Q: The target is a cyclase family protein from Nevskia, possibly a single domain of it: MPYVLSPLIRPDTPGLWAEGAPYSVEPIYDLCNPAHPPVRYDAHRLAPHSLPHVDAPSHILEDGNDVGSYFTPARLGNLYGPVLLLKLQAPVWQDVASGRHCLVDAAQLRSEIRRATGHESAPDKLILTLADLPTTARGQHDPACALTLAEDAADWLLANPRFDAYLTSWKSTDFQPGSRKRPIHRKLLPRAAVFECLDVAAVPEGRYFLSAFPLPLAGASEAPVCPVLFSFDELAAALAAR

The starting design is a 75-residue minibinder: GIIDRFLEFVDEELDDEDLTDADMQFAIDEFMFIAENSGNHSKEEVKELRKYIKKQGTTKKDMKKAVKEEKKKKQ

In silico complex, binder last:
């Protein structure tokens, strides 16, 4: 029973940013037109920023590497392995002009990890979302209800030398519309992959094995991804069935 | 009102001295997107704000002037 952390993406999938809808299709051949081969063939345009996606360092860092750089021995581990899905039970909401903001400091993050796991060890990978997730009509994390890490929470995670991925349901890792400098992206991206817009509302809190590979797009500062979470029980069963 | 919320946004979240006119436009566009797509404001309120922004302009200078004028009204 693996969980798929992307919705079905359709041409009418709404954007989460002002630039609008992230997906369009250009038909090239169809089965009904005798002027070309009897096959369906389309071109697809994807703007990753409103879809489940991974950021490369070059998204923010002027000299940062692209998405292709994750497919090296040093960084491939950012895209797969044991992960903690954490669902904050009692978010502290601040009223902001554009909506509301849950800014998660180190103390809250540690307390929630202790609740979820029985200890305060920083995980190697963290998916952060809300137990009572505010959603749009299409089930996406509501853009008006921001969820971000405070700098001390990011620092606490990075103090684990194996920490190498931060994943979130919200559309950004830094507060928007206000953050110009994106300090949390800047802290994480040198070592950790950052994944945003994940569809996690139906997934139970807990530990999983993550698979989150994009296509290795040369030059890309971000790429769409379809993350999948496997339970360790199902992996053990598959191994035993060999 | 929505105009007061918008001017709070400009005053409190966008007072970075390094902010460019393009940064201002991006931030305004994102505020409008959230306002239009949240349940917090009516369609009529969003239309009112859109007219207000068109009247004021969207440059850093335009927005600083709008905030200053609003603060004078509250004195």
């Amino acid at each position: 029973m693996p969980y798929v952390l992307s919705p079905l993406i359709r041409p009418d999938t709404p954007g989460l940013w002002a630039e609008g809808a992230p997906y369009s299709v250009e038909p090239i051949y169809d089965l009904c037109n005798p002027a070309h081969p009897p096959v369906r063939y389309d071109a697809h345009r994807l703007a990753p920023h409103s879809l489940p996606h991974v950021d490369a360092p070059s998204h923010i860092l002027e000299d940062g590497n692209d998405v292709g750089s994750y497919f090296t021995p040093a960084r491939l581990g950012n895209l797969y392995g044991p992960v903690l899905l954490l669902k904050l039970q009692a978010p502290v909401w601040q009223d902001v002009a554009s909506g509301r903001h849950c800014l998660v400091d180190a103390a809250q993050l540690r307390s929630e990890i202790r609740r979820a796991t029985g200890h305060e060890s920083a995980p190697d990978k963290l998916i952060l979302t809300l137990a009572d997730l505010p959603t749009t009509a299409r089930g996406q994390h509501d853009p008006a209800c921001a969820l971000t890490l405070a700098e001390d929470a990011a620092d606490w995670l990075l103090a684990n030398p194996r920490f190498d991925a931060y994943l979130t349901s919200w559309k950004s890792t830094d507060f928007q519309p206000g953050s110009r400098k994106r300090p949390i992206h800047r802290k994480l991206l040198p070592r950790a992959a950052v994944f945003e817009c994940l569809d996690v509302a139906a997934v139970p809190e807990g530990r999983y094995f993550l698979s989150a590979f994009p296509l290795p797009l040369a030059g890309a500062s971000e790429a769409p991804v379809c993350p999948v979470l496997f339970s360790f029980d199902e992996l053990a069963a598959a191994l035993a069935a060999r | 009102g929505i105009i007061d919320r918008f001017l709070e946004f400009v005053d409190e979240e966008l007072d970075d001295e390094d902010l460019t006119d393009a940064d201002m436009q991006f931030a305004i566009d994102e505020f409008m997107f959230i306002a239009e797509n949240s349940g917090n404001h009516s369609k009529e309120e969003v239309k009112e704000l859109r007219k207000y922004i068109k009247k004021q302009g969207t440059t850093k200078k335009d927005m600083k002037k709008a905030v200053k004028e609003e603060k004078k009204k509250k004195q």

A: All structures and binding effects here are model predictions, and experiments might show something different.

Q: What happens with R5L, F9Y and F33Y?

A: The candidate ranks lower than the start, which remains the incumbent. In the binder's first helix, Arg5 originally forms a salt bridge with target Asp95, while Phe9 rests against target Ala97 and Pro177. In the second helix, Phe33 covers the target's Gly15 to Ala18 loop and Pro143. Leucine cannot form that salt bridge, but with no reliable placement for the candidate, the cause stays open.

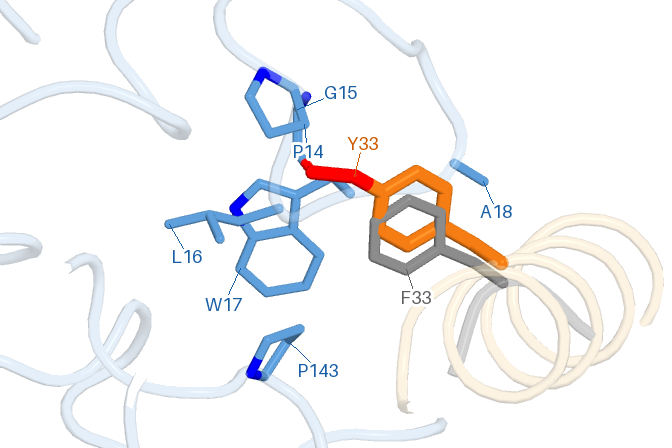
F33Y beside target Pro14 to Ala18 and Pro143, with the old side chain in gray, the new one in orange and target residues in blue. In every panel, a dashed line is a polar contact in that particular model; a bond that most other predictions lack is treated as absent in the text.

Q: How about E13K, D18H and F31R?

A: These are predicted to destabilize the complex severely. In the incumbent, binder Glu13 hydrogen-bonds to the backbone of target Ala97, binder Phe31 lies against Ala97 and Ser98, and the binder's loop residue Asp18 grazes target Arg180 and Lys181. No trustworthy pose emerges. All three mutations make the binder more positive, which may suit that basic target loop poorly.

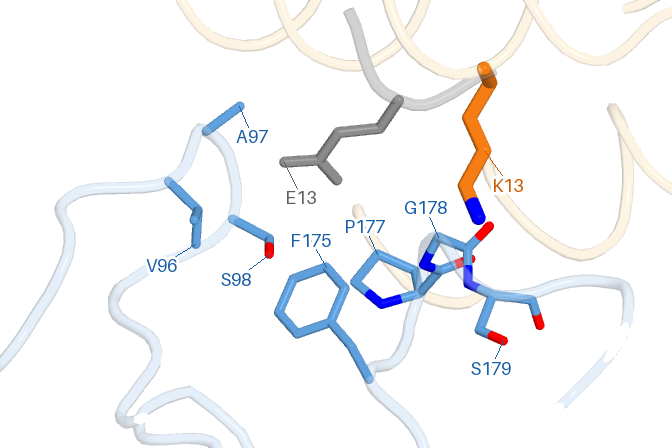
E13K, laid onto the earlier design's pose, with target Val96 to Ser98 and Pro177 to Ser179.

Q: And F26L, F33L and I34P, all in the second helix?

A: This candidate ranks far lower. Binder Phe26 and Phe33 both contact target Trp17, and binder Ile34 sits against target Ser98 and Ala144. The new binding mode is uncertain, but leucines offer less flat surface to a tryptophan and proline tends to break helices, so either could contribute.

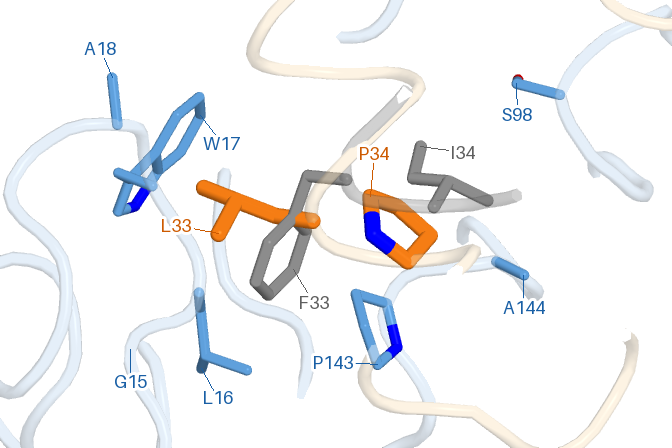
F33L and I34P near target Gly15 to Ala18, Ser98, Pro143 and Ala144.

Q: What do R5T, F9E and D18E do?

A: They are expected to hurt. Binder Thr5 still touches target Ala97 but lacks arginine's salt bridge to Asp95 and hydrogen bond to the Val96 backbone. Binder Glu9 keeps Ala97 and loses Pro177, while Glu18 only brushes target Lys181. Binder Asp23 also loses its salt bridge to target Arg180. These losses plausibly outweigh some new packing by the second helix.

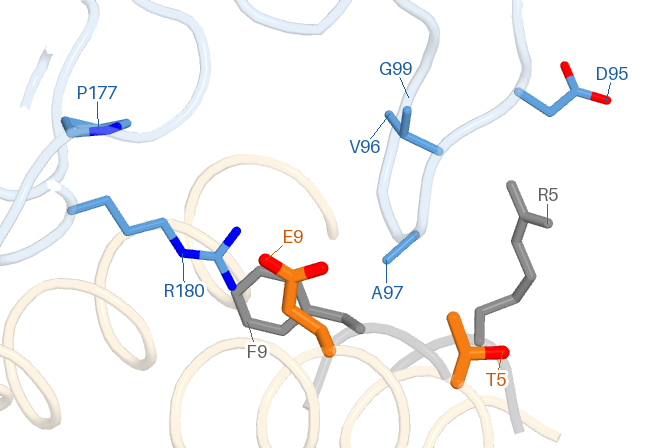
R5T and F9E with target Asp95 to Ala97, Gly99, Pro177 and Arg180.

Q: Where do R5Q, E13G and I34R land?

A: They rank lower than the incumbent. Binder Gln5 and Gly13 make no lasting target contact, unlike the residues they replace. Binder Arg34 keeps target Ser98 but trades Ala144 for Phe175 and a hydrogen bond to the Gln176 backbone. The pose shifts, perhaps because the first helix loses two attachment points.

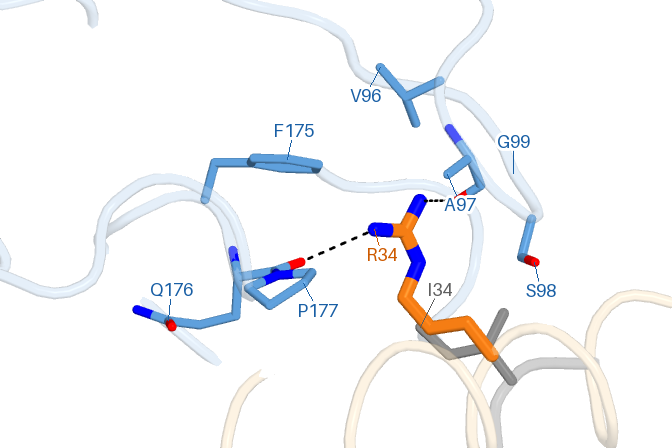
I34R among target Val96 to Gly99 and Phe175 to Pro177.

Q: What about D15Q, F33Y and N40R?

A: This set is predicted to stabilize the complex and becomes the incumbent. Binder Tyr33 keeps phenylalanine's packing and adds a hydrogen bond to the backbone of target Gly15, as suits a ring tipped with a hydroxyl. In a binder loop, Arg40 reaches target Gly99 and Ala144, albeit near the like-charged Arg100, whereas Asn40 had no steady partner. Binder position 15 has none before or after. Elsewhere, binder Glu13 switches its hydrogen bond from target Ala97 to the Gly178 backbone, and binder Asp16 gains one to target Ser179. F33Y also appeared in a lower-ranking candidate, so the credit belongs to the combination.

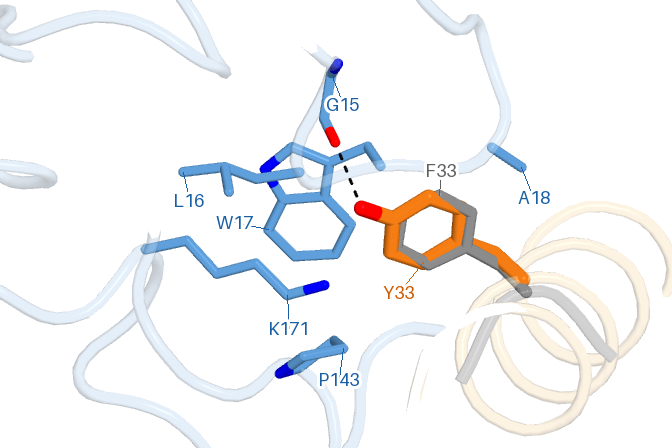
F33Y with target Gly15 to Ala18, Pro143 and Lys171.

Q: How do F9L, D18Q and E30Y fare on that design?

A: They are expected to hurt badly. In the incumbent, binder Phe9 contacts target Pro177, binder Asp18 skims target Arg180, and binder Glu30 lies against target Trp17 and Pro177 while pairing with Lys171. The candidate cannot be placed with confidence. Tyrosine cannot supply the negative charge for Lys171, which is one possible cost.

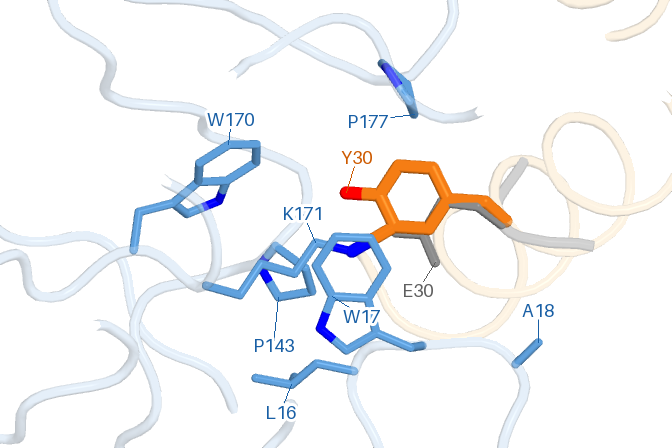
E30Y near target Leu16 to Ala18, Trp170, Lys171 and Pro177.

Q: What comes of R5E and Y33R?

A: The pair ranks far lower, with no dependable pose. Binder Arg5 had hydrogen-bonded to the backbone of target Val96, and glutamate there would bring a negative charge near target Asp95. Arginine at binder position 33 replaces the ring that covers the target's Trp17 loop. Either could be responsible.

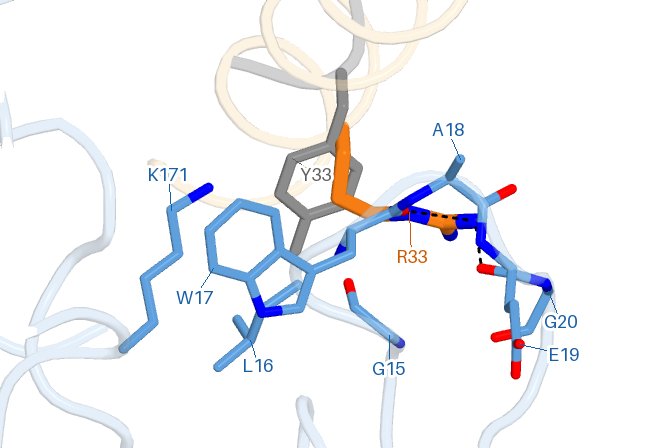
Y33R beside target Gly15 to Gly20 and Lys171.

Q: And R5F, E12R and Y33K?

A: A large destabilization is predicted. Phenylalanine cannot reproduce binder Arg5's side-chain hydrogen bonding, while binder Glu12 had only a glancing contact with target Gln176 to lose. The new contacts are unresolved. Still, leucine, arginine and lysine at binder position 33 all occur in much lower-ranking candidates, suggesting that the Trp17 loop favors an aromatic partner.

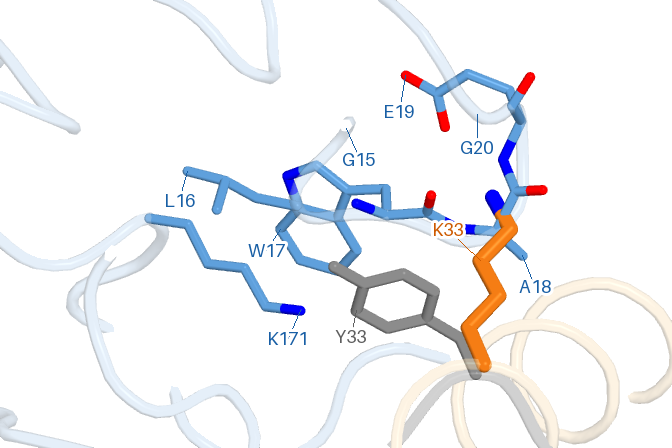
Y33K, laid onto the earlier design's pose, with target Gly15 to Gly20 and Lys171.

Q: What is the result of F9Y, D29E and K55E?

A: The candidate ranks far lower. Binder Tyr9 adds target Ala97 and Ser98 to phenylalanine's Pro177 contact. Binder position 29 still just grazes target Ala18, and position 55, in the third helix, has no steady contact either way. However, binder Glu13 and Asp16 lose their hydrogen bonds to target Gly178 and Ser179, and binder Glu30 comes near the like-charged target Glu19. Those indirect changes may outweigh the extra packing.

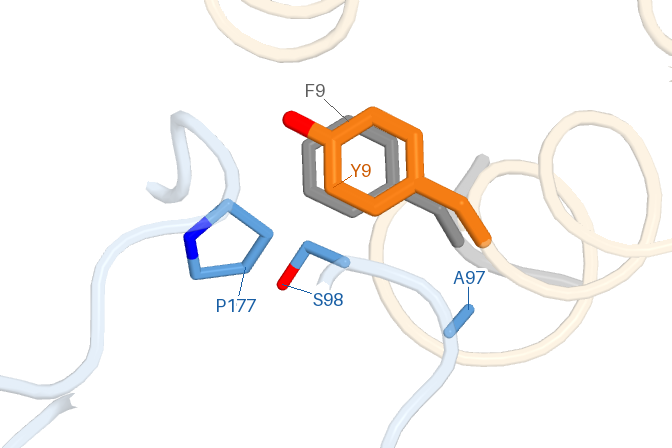
F9Y with target Ala97, Ser98 and Pro177.

Q: How about E12V and E17D?

A: They are expected to help, and this candidate takes over as incumbent. Where binder Glu12 merely brushed target Gln176, Val12 settles against Pro177, a reasonable match of two small nonpolar surfaces. Binder loop position 17 lacks a steady contact in either form. Binder Phe9 gains target Ala97 and Ser98, and binder Asp16 exchanges hydrogen bonds for a salt bridge with target Arg180. Valine is the more direct explanation, though Asp17 could influence the loop's shape.

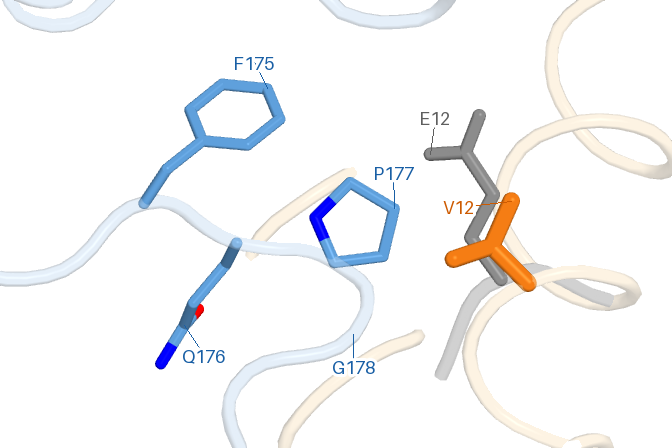
E12V alongside target Phe175 to Gly178.

Q: What follows from F9Y, D18Q and F31M?

A: Together they are predicted to destabilize the complex greatly. Binder Tyr9 touches target Val96 and Ala97, giving up Ser98 and Pro177, and binder Val12 loses Pro177 too. Binder Asp18 has a salt bridge with target Arg180 in the incumbent, but neutral Gln18 makes only a backbone hydrogen bond. Binder Met31 keeps target Ala97 and swaps packing on Ser98 for a backbone hydrogen bond. A looser hold on the target's Pro177 to Arg180 loop is a likely cost.

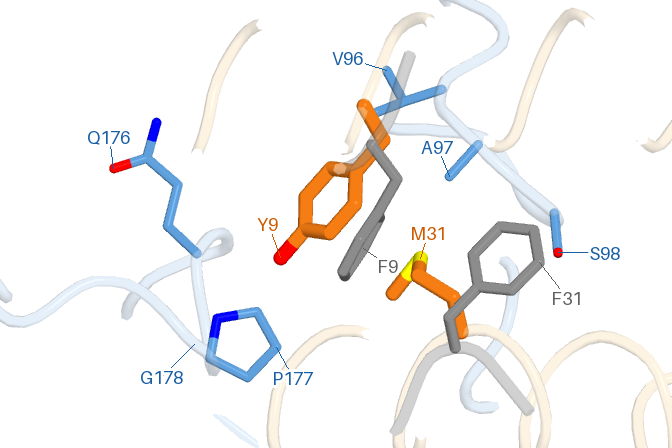
F9Y and F31M with target Val96 to Ser98 and Gln176 to Gly178.

Q: What about V12W and I34L?

A: This candidate ranks much lower. Binder Trp12 lies against target Phe175 and Gln176 instead of Pro177, and binder Leu34 keeps target Ala144 but exchanges Ser98 for Pro143. Other binder residues gain packing, yet Phe9 loses target Ala97 and Asp16 loses its salt bridge to target Arg180. The bulky tryptophan may disturb the fit, although its effect cannot be separated from leucine's.

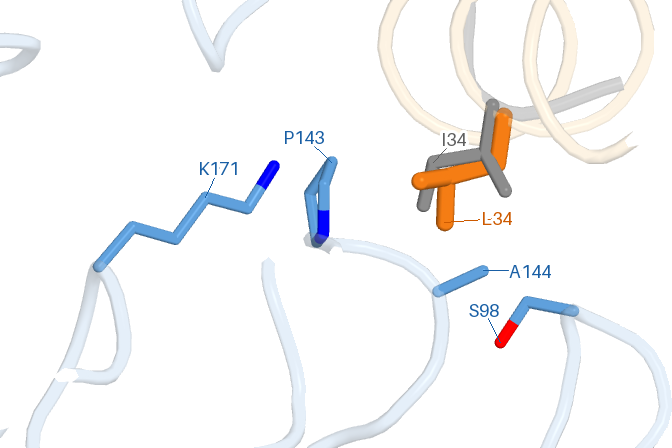
I34L with target Ser98, Pro143, Ala144 and Lys171.

Q: How do R5K, E30I and R40H compare?

A: They are expected to hurt substantially. In the incumbent, binder Arg5 engages target Asp95 to Ala97, binder Arg40 touches target Gly99, and binder Glu30 contacts target Trp17, the Ala18 backbone and Lys171. No credible pose is available for comparison. Like tyrosine earlier, isoleucine at position 30 removes the charge that pairs with Lys171, a shared and plausible liability.

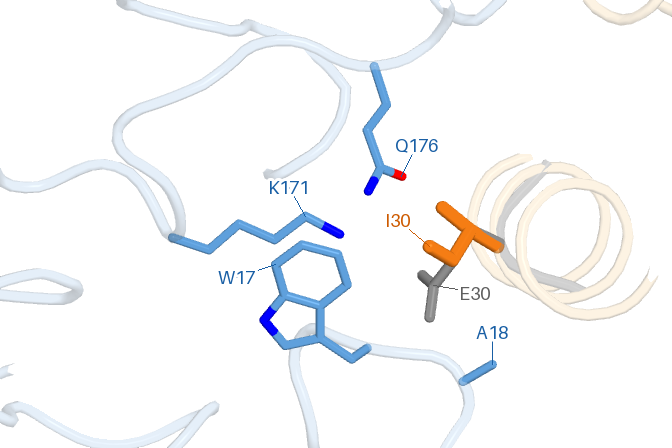
E30I, laid onto the earlier design's pose, near target Trp17, Ala18, Lys171 and Gln176.

Q: And R5K, F9Y and E13D?

A: The candidate ranks higher and becomes the incumbent. Binder Lys5 keeps only target Ala97, so arginine's links to Asp95 and Val96 appear dispensable here. Binder Tyr9 retains target Ala97, Ser98 and Pro177 and adds Gln176. The shorter binder Asp13 preserves both the Pro177 contact and the hydrogen bond to the Gly178 backbone. Binder Phe26 and Tyr33 gain target Gln176 and Pro143, respectively. Broader packing may explain the gain, but R5K and F9Y both occur in lower-ranking candidates too, so their value seems to depend on context.

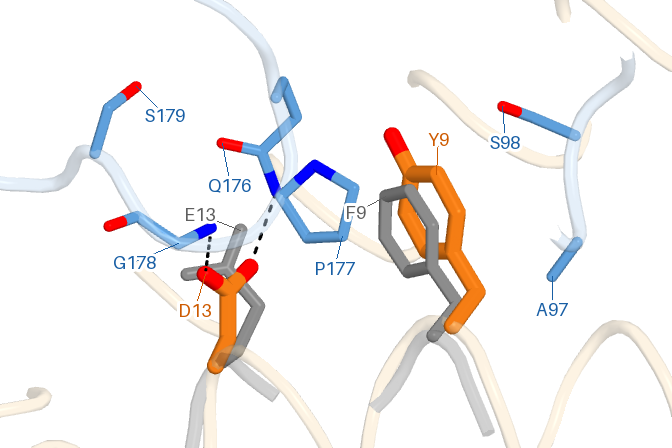
F9Y and E13D with target Ala97, Ser98 and Gln176 to Ser179.

Q: Which design is best overall?

A: That one, which carries R5K, F9Y, E12V, E13D, D15Q, E17D, F33Y and N40R. It ranks far higher than the start, and its interface is predicted with confidence.

Its sequence is: GIIDKFLEYVDVDLQDDDLTDADMQFAIDEFMYIAENSGRHSKEEVKELRKYIKKQGTTKKDMKKAVKEEKKKKQ

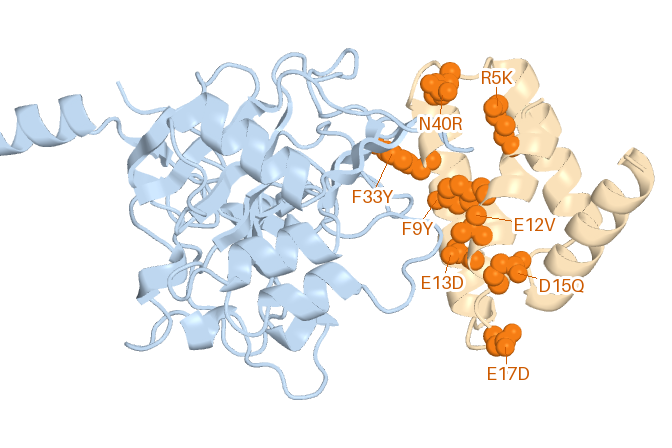
The whole final complex, with the target in pale blue, the binder in pale orange and side chains that differ from the start as orange spheres.

Q: What does this target want from a binder?

A: The predictions favor nonpolar packing against its loops, with acids facing its basic residues. On the binder's second helix, that means aromatic rings at 26 and 33 against target Trp17, with Tyr33 also hydrogen-bonding to Gly15. Binder Phe31 and Ile34 cover target Ser98, and Ile34 and Arg40 reach Ala144.

On the first helix, they favor an aromatic at 9 spanning target Ala97 and Pro177, a compact valine at 12 against Pro177, and an acid at 13 for the Gly178 backbone. Arginine or lysine can serve at 5. Binder Glu30 pairs with target Lys171, while binder Asp16, Asp18 and Asp23 pair with target Arg180.

The predictions argue against removing the ring at 33, replacing Glu30 or Asp18, adding bulk at 12, or putting proline in the second helix. Because the mutations always come in groups, each of these preferences is an inference.